The target is the auto-transporter adhesin head GIN domain-containing protein from a Verrucomicrobiota bacterium, possibly a single domain of it.

Target sequence: MSLAGCNSQSGSIIEESLERVYPIEANADITVQNEDGAVLVYGSNTNELQIHATKKAYSSRRLKEIAIDVSVHATTVSIGTKFPPKRRWALTDHSGTVDYTIVLPATTNLQQLRLAAGEILVDGMRGLQQS

Starting nanobody, numbered sequentially along the chain: QVKLEESGGGLVQAGGSLRLSCAASERISDSSSIAWFRQAPGAEREFVAVIEWSSDFTYYADSVKGRFTISRDNAKVTVYLQMNNLKREDTAVYFCAVNSSSISSPRPKDYDYWGQGTQVTVSS

Folding the sequences together gives this model.
């Protein structure tokens, strides 16, 4: 790796975690979009959406730039990762990831699950799944 | 130890408004979430709304969406619940609660500290 493009980095990853819990309808339609990182989805026998997200980056400033947007409207749920507009030389894009663990009622419909890079796992869902 | 004190409850006619306040005894961490819950006699404690201390995230129970607004004043270490268009079914003791572990949740078990509650009574 050329250190000129990553100068001043210690090589240490810092992380910040959050959890959000929402009551949702058993037949909700779920859309998930992530950039880099994992998206692990598990079905449950509850009527709750649980989102655990771990943001990882080389600086606190970068961690704060990574947004986790969740929208719950009636039977539609959208979960998305948002980065600020890409800087021209793009080297900072490699320092930011979000790992999601999402627990959904097994009856909900996973309408869309998109990931730019990383691991996808879906387990225990009985509803309609589309990726 | 965070102590929470609710105020602003009282008797109001249906269609009226009240504003509840929840003041904290000391600074609340940036990772905190603060929620309002309510409990009517003989009923389970019900989630009303939650706000994150350091983000614009808020979330409301369906029964109060469009009528109630949660907000905060970080300098006063206070969270508010503006309650408009009150209905008889809004009658309850209202509690504020704080979670310091980055969990924004409708579940009472996820909250570490609770206020004493303030009574809201909506009459016809």
């Amino acid at each position: 790796m050329s250190l000129a493009g990553c100068n001043s980095q210690s090589g240490s990853i810092i992380e910040e975690s959050l959890e959000r819990v929402y009551p949702i309808e058993a037949n909700a339609d779920i859309t998930v979009q992530n950039e880099d990182g994992a998206v692990l989805v598990y079905g449950s026998n509850t009527n709750e959406l649980q989102i655990h997200a771990t943001k990882k980056a080389y600086s606190s400033r970068r961690l704060k730039e990574i947004a986790i947007d969740v929208s719950v409207h009636a039977t539609t749920v959208s979960i998305g990762t948002k980065f600020p507009p890409k800087r021209r030389w793009a080297l900072t894009d490699h320092s930011g990831t979000v790992d999601y663990t999402i627990v959904l009622p097994a009856t909900t419909n996973l309408q869309q699950l998109r990931l730019a890079a990383g691991e996808i796992l879906v387990d225990g869902m009985r509803g309609l799944q589309q990726s | 130890q965070v102590k929470l004190e609710e105020s602003g409850g009282g008797l109001v006619q249906a269609g009226g408004s009240l504003r509840l306040s929840c003041a904290a005894s000391e600074r609340i961490s940036d990772s905190s979430s603060i929620a309002w819950f309510r409990q009517a006699p003989g009923a389970e404690r019900e989630f009303v709304a939650v706000i994150e201390w350091s983000s614009d995230f808020t979330y409301y129970a369906d029964s109060v969406k469009g009528r109630f607004t949660i907000s905060r004043d970080n300098a006063k270490v206070t969270v508010y619940l503006q309650m408009n268009n009150l209905k008889r079914e809004d009658t309850a003791v209202y509690f504020c609660a704080v979670n310091s572990s980055s969990i924004s949740s409708p579940r009472p078990k996820d909250y570490d500290y609770w206020g004493q509650g303030t009574q809201v009574t909506v009459s016809s």

Every structure and binding outcome here is a computer prediction, and none has been measured.

The first variant is S105->E + R107->M, in the binder's CDR3. Both original residues rest against target V21, and R107 also forms a salt bridge with target E48. The pair comes out far behind in the prediction, and the starting design remains the parent. No reliable pose emerges. Removing a positive charge and adding a negative one near an acidic patch may be the cause, though the two effects cannot be separated.

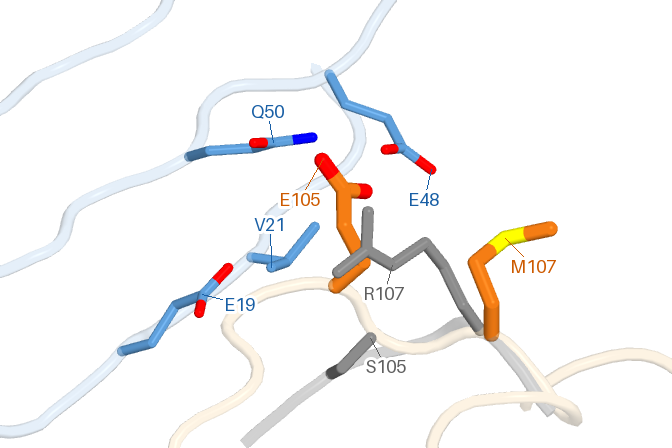
S105->E + R107->M overlaid on the parent's pose near target E19, V21, E48 and Q50, with old side chains gray, new ones orange and target residues blue. Throughout, dashed lines are the polar contacts of just the one model drawn; only those that persist from model to model count as bonds in the text.

S102->F changes a CDR3 serine that touches target L18 and shares a backbone hydrogen bond with target E19. It is expected to hurt, and is dropped. The model cannot place this variant with confidence; a bulky ring may not fit where the two backbones meet.

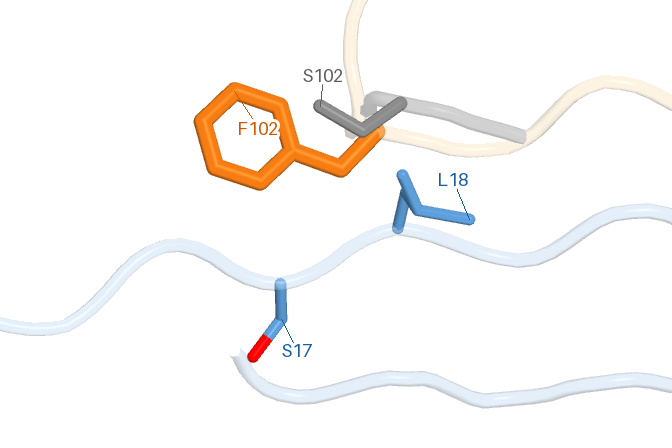
S102->F overlaid on the parent's pose beside target S17 and L18.

In CDR2, E52->G removes the side chain that forms a salt bridge with target R20. The prediction puts this variant far behind. Its pose is uncertain, plausibly because R20 loses its countercharge and glycine loosens the loop.

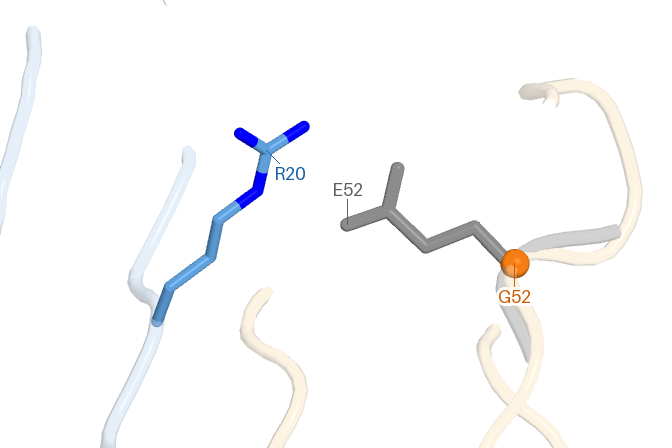
E52->G overlaid on the parent's pose beside target R20.

Y59->R replaces a CDR2 ring that lies against target Y22 and P23. The variant trails the parent in the prediction and has no dependable pose. A flexible, charged arginine probably covers those two rings less well than tyrosine does.

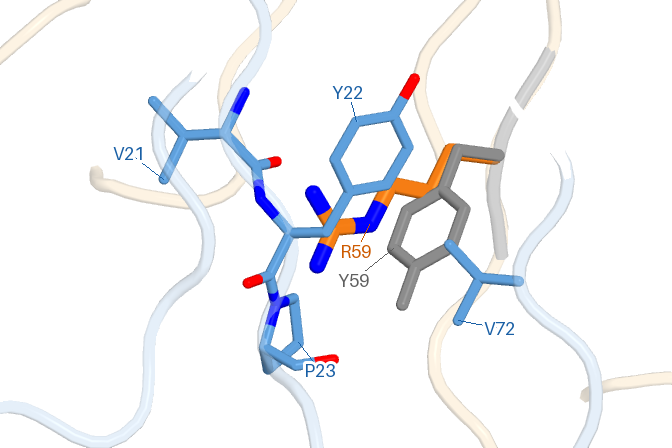
Y59->R overlaid on the parent's pose near target V21, Y22, P23 and V72.

I103->L + P106->Y alters two CDR3 residues, which touch target E19 and V21 respectively. Together they come out far ahead in the prediction, making this the new parent. L103 still meets E19, while Y106 spreads over target V21, Y22, P23 and E48 and hydrogen-bonds to E48. Binder V50 now touches target Y22, and binder S104 and S105 gain hydrogen bonds involving it, although S105 eases away from V21. The tyrosine's reach is a plausible explanation, but this pair alone cannot assign the credit.

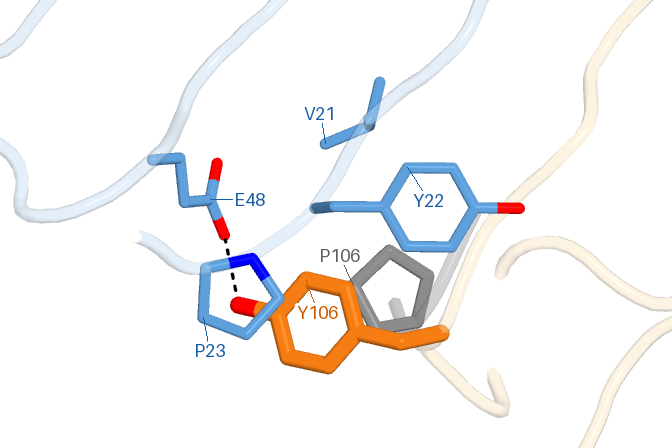
P106->Y with target V21, Y22, P23 and E48.

S31->N changes a CDR1 residue that has no consistent contact with the target. Predicted binding is essentially unchanged, so the parent stays. The asparagine makes no lasting contact either, which likely explains the indifference.

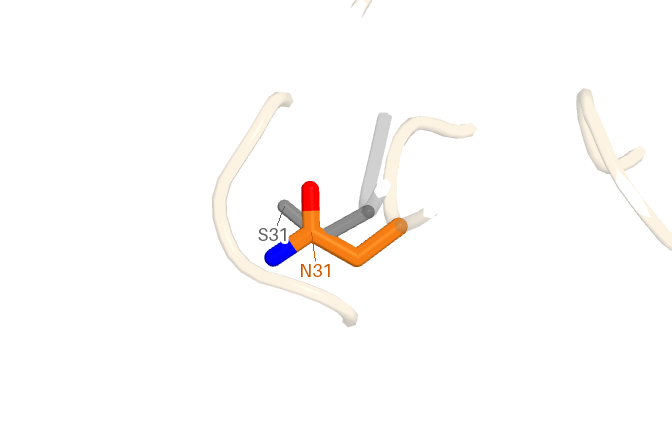
S31->N, with no target residue near enough to draw.

V50->F enlarges the CDR2 residue that now touches target Y22. This mutation is expected to help and is carried forward. F50 sits against the same tyrosine, probably offering it more nonpolar surface than valine does. The gain comes even though binder F57 loses contact with Y22, and binder S102 and S104 lose hydrogen bonds to the target's S17 backbone and Y22, respectively.

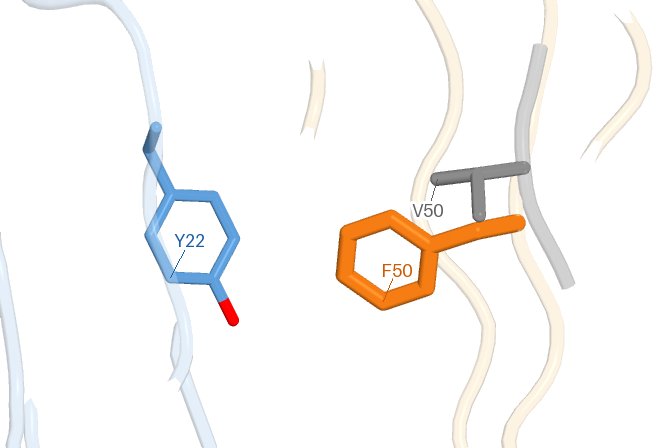
V50->F against target Y22.

Y59->R + S105->N combines mutations at residues touching target Y22 and V21, respectively. The variant falls far behind in the prediction, without a convincing pose. Since arginine at 59 is already unfavorable alone in the starting design, the asparagine's share is unknown.

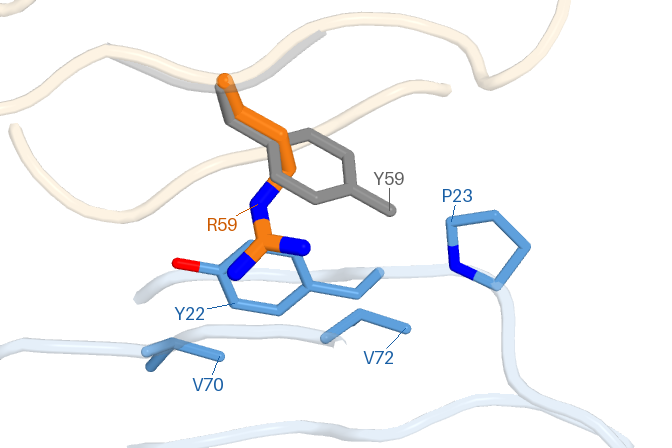
Y59->R overlaid on the parent's pose near target Y22, P23, V70 and V72.

F57->D puts an acid in place of a CDR2 ring that leans on target R20. The prediction comes out about level, and the parent is retained. D57 forms a salt bridge with R20 while binder E52 loses its own, so one charge pair seems simply to replace another. Binder Y59 also reaches target V72, and binder S102 regains its bond to target S17, with no net benefit.

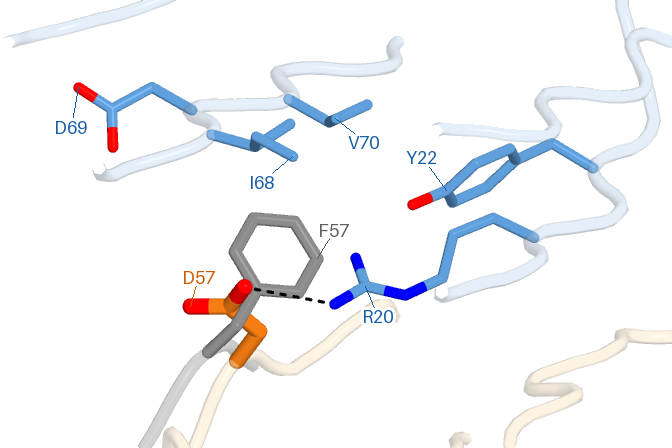
F57->D among target R20, Y22, I68, D69 and V70.

Y59->N shortens the residue resting on target Y22. It is expected to hurt badly, and the model finds no settled pose. With arginine also unfavorable here, the position appears to need a broad aromatic surface.

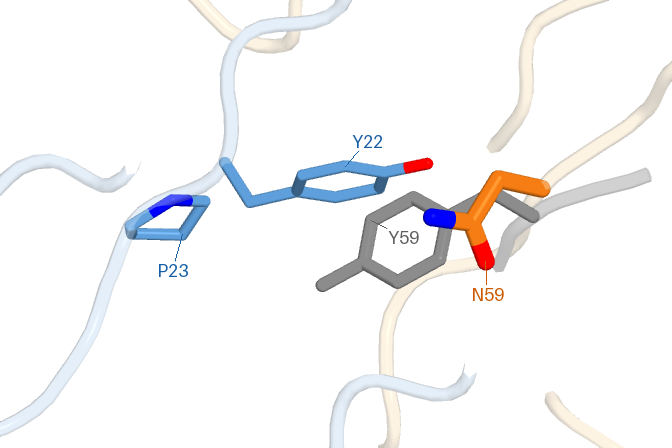
Y59->N beside target Y22 and P23.

F57->Y adds a hydroxyl to the ring that contacts target R20. This variant comes out ahead in the prediction and becomes the parent. Y57 touches target R20, Y22 and V70, hydrogen-bonding to Y22 and to the V70 backbone, while binder Y59 reaches target V72. Tyrosine may suit this spot because it keeps the ring's packing and adds a polar group that can bond to the neighboring strand.

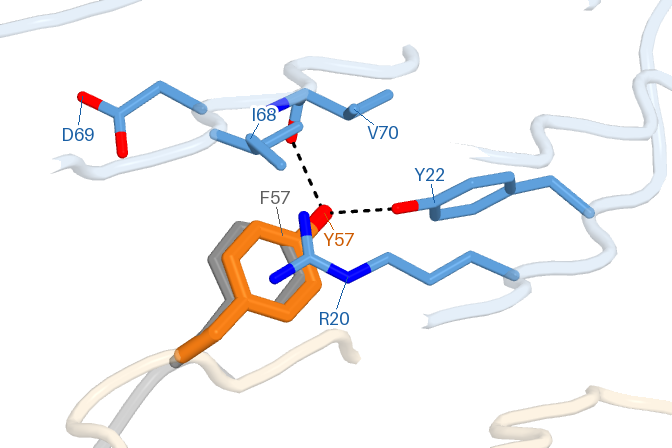
F57->Y among target R20, Y22, I68, D69 and V70.

S104->K lengthens a CDR3 residue whose backbone hydrogen-bonds to the backbones of target E19 and V21, as in a β-sheet. A large loss is predicted, and the pose becomes unreliable. Lysine could make the same backbone bonds, so its bulk, or its charge near target R20, is the likelier problem.

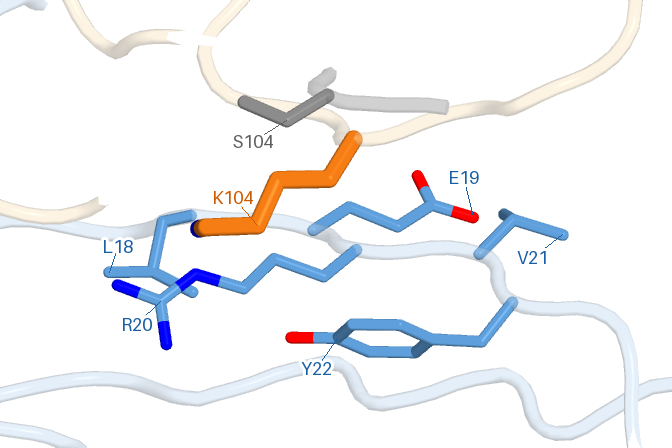
S104->K overlaid on the parent's pose along target L18, E19, R20, V21 and Y22.

S105->G removes a side chain that by now only grazes target V21. The prediction leaves the variant far behind, with no trustworthy pose. So faint a contact does not explain the loss; glycine may make this stretch of CDR3 too flexible.

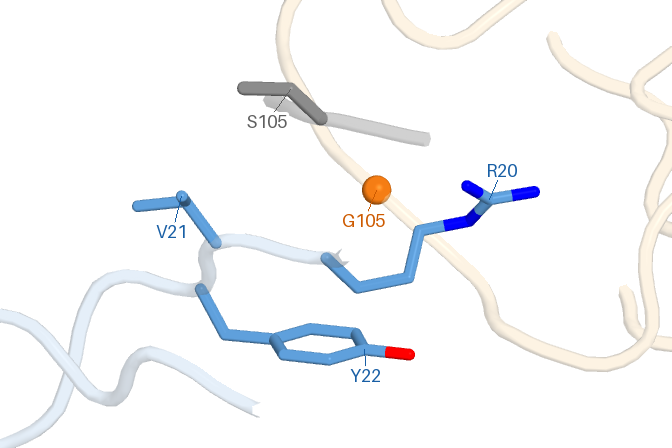
S105->G near target R20, V21 and Y22.

L103->I restores the original residue at a position touching target E19. It makes no appreciable difference to the prediction, and the parent keeps leucine. Isoleucine makes the same contact, which suggests that P106->Y supplies most of the earlier pair's gain.

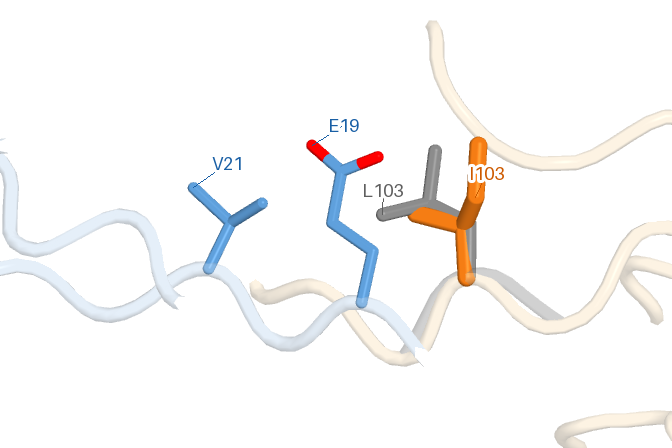
L103->I beside target E19 and V21.

Y57->Q + R107->V replaces both the tyrosine spanning target R20, Y22 and V70 and the arginine that touches target V21 and pairs with E48. The combination is expected to hurt severely. No clear pose results, and with a ring and a salt bridge removed at once, either loss could be responsible.

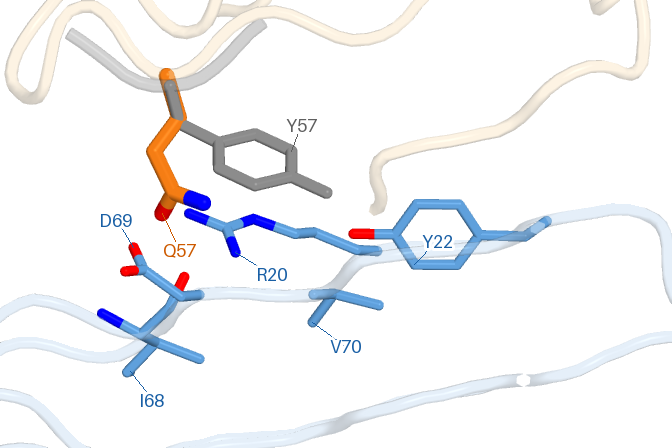
Y57->Q overlaid on the parent's pose near target R20, Y22, I68, D69 and V70.

S104->V + Y106->N changes two residues that bond to the target's backbone, S104 at E19 and V21, and Y106 at V21. The Y106 ring also covers target V21 to P23 and bonds to E48. This variant lands far behind in the prediction and cannot be placed reliably. Asparagine likely gives up much of that coverage, and branched valine may crowd the strand, but neither is tested alone.

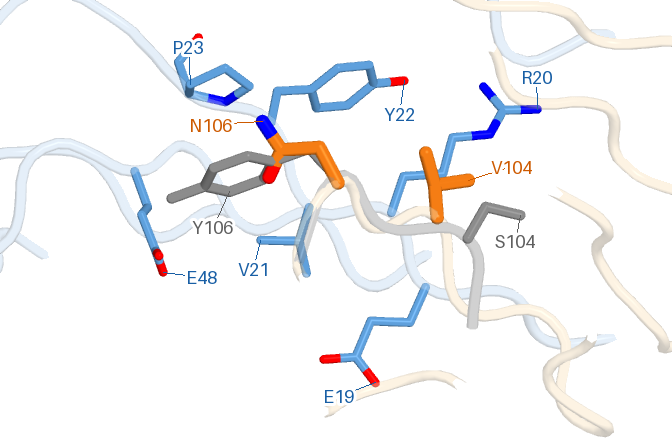
S104->V + Y106->N overlaid on the parent's pose along target E19 to P23 and E48.

Y57->Q now appears by itself, replacing the ring that contacts target R20, Y22 and V70. The prediction is roughly a tie, so tyrosine stays. Q57 still touches R20 and finds a hydrogen bond to target D69, which may offset the lost contacts. A ring is therefore not essential here, and R107->V becomes the likely cause of the loss when the two are combined.

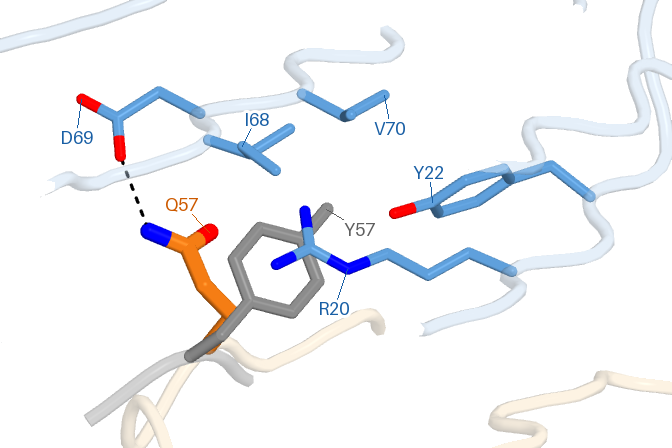
Y57->Q among target R20, Y22, I68, D69 and V70.

Y57->D + S104->Y changes that same tyrosine along with the serine paired to the backbone of target E19 and V21. The variant comes out well behind in the prediction, a large loss, and is set aside. D57 forms a salt bridge with target R20 and Y104 keeps both backbone bonds, but the Y57 hydrogen bonds vanish, as does one from binder framework residue K65 to the target's V72 backbone. Aspartate earlier only matches phenylalanine, so it may cost something here, and bulk at 104 may add strain.

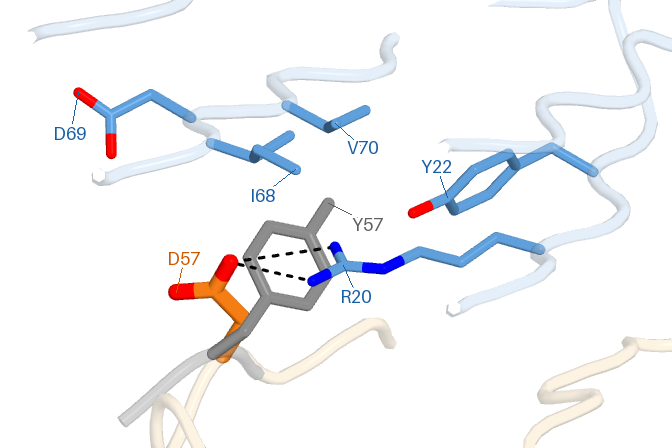
Y57->D among target R20, Y22, I68, D69 and V70.

The best design overall carries V50->F + F57->Y + I103->L + P106->Y. It has a confidently modelled interface and is far ahead of the starting nanobody in the prediction.

Final sequence: QVKLEESGGGLVQAGGSLRLSCAASERISDSSSIAWFRQAPGAEREFVAFIEWSSDYTYYADSVKGRFTISRDNAKVTVYLQMNNLKREDTAVYFCAVNSSSLSSYRPKDYDYWGQGTQVTVSS

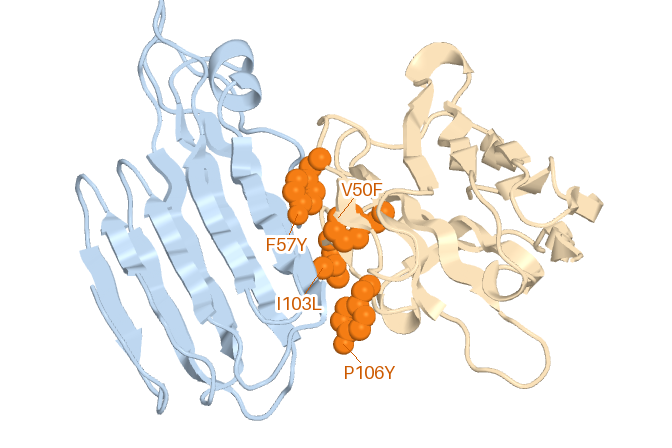
The whole final complex, with the target pale blue, the binder pale orange and the mutated side chains as orange spheres.

The predictions favor a binder that pairs its CDR3 backbone with the target strand at E19 and V21, through positions 102, 104 and 106, and surrounds target Y22 and P23 with aromatic rings. Tyrosine at 106 appears most valuable, since it also bonds to target E48, while phenylalanine at 50 and tyrosine at 59 complete the cluster. Charge pairs flank it, with binder E52 meeting target R20 and binder R107 meeting target E48.

Position 57 does best with a side chain that both touches target R20 and hydrogen-bonds to the adjacent strand, as tyrosine and glutamine do. Position 103 accepts leucine or isoleucine, and 31 tolerates asparagine away from the interface. The predictions favor keeping serine at 102, 104 and 105, although several replacements there are seen only in pairs. They argue against bulk at 102 or 104, glycine at 52 or 105, losing the ring at 59 and, less directly, losing the ring at 106 or the positive charge at 107.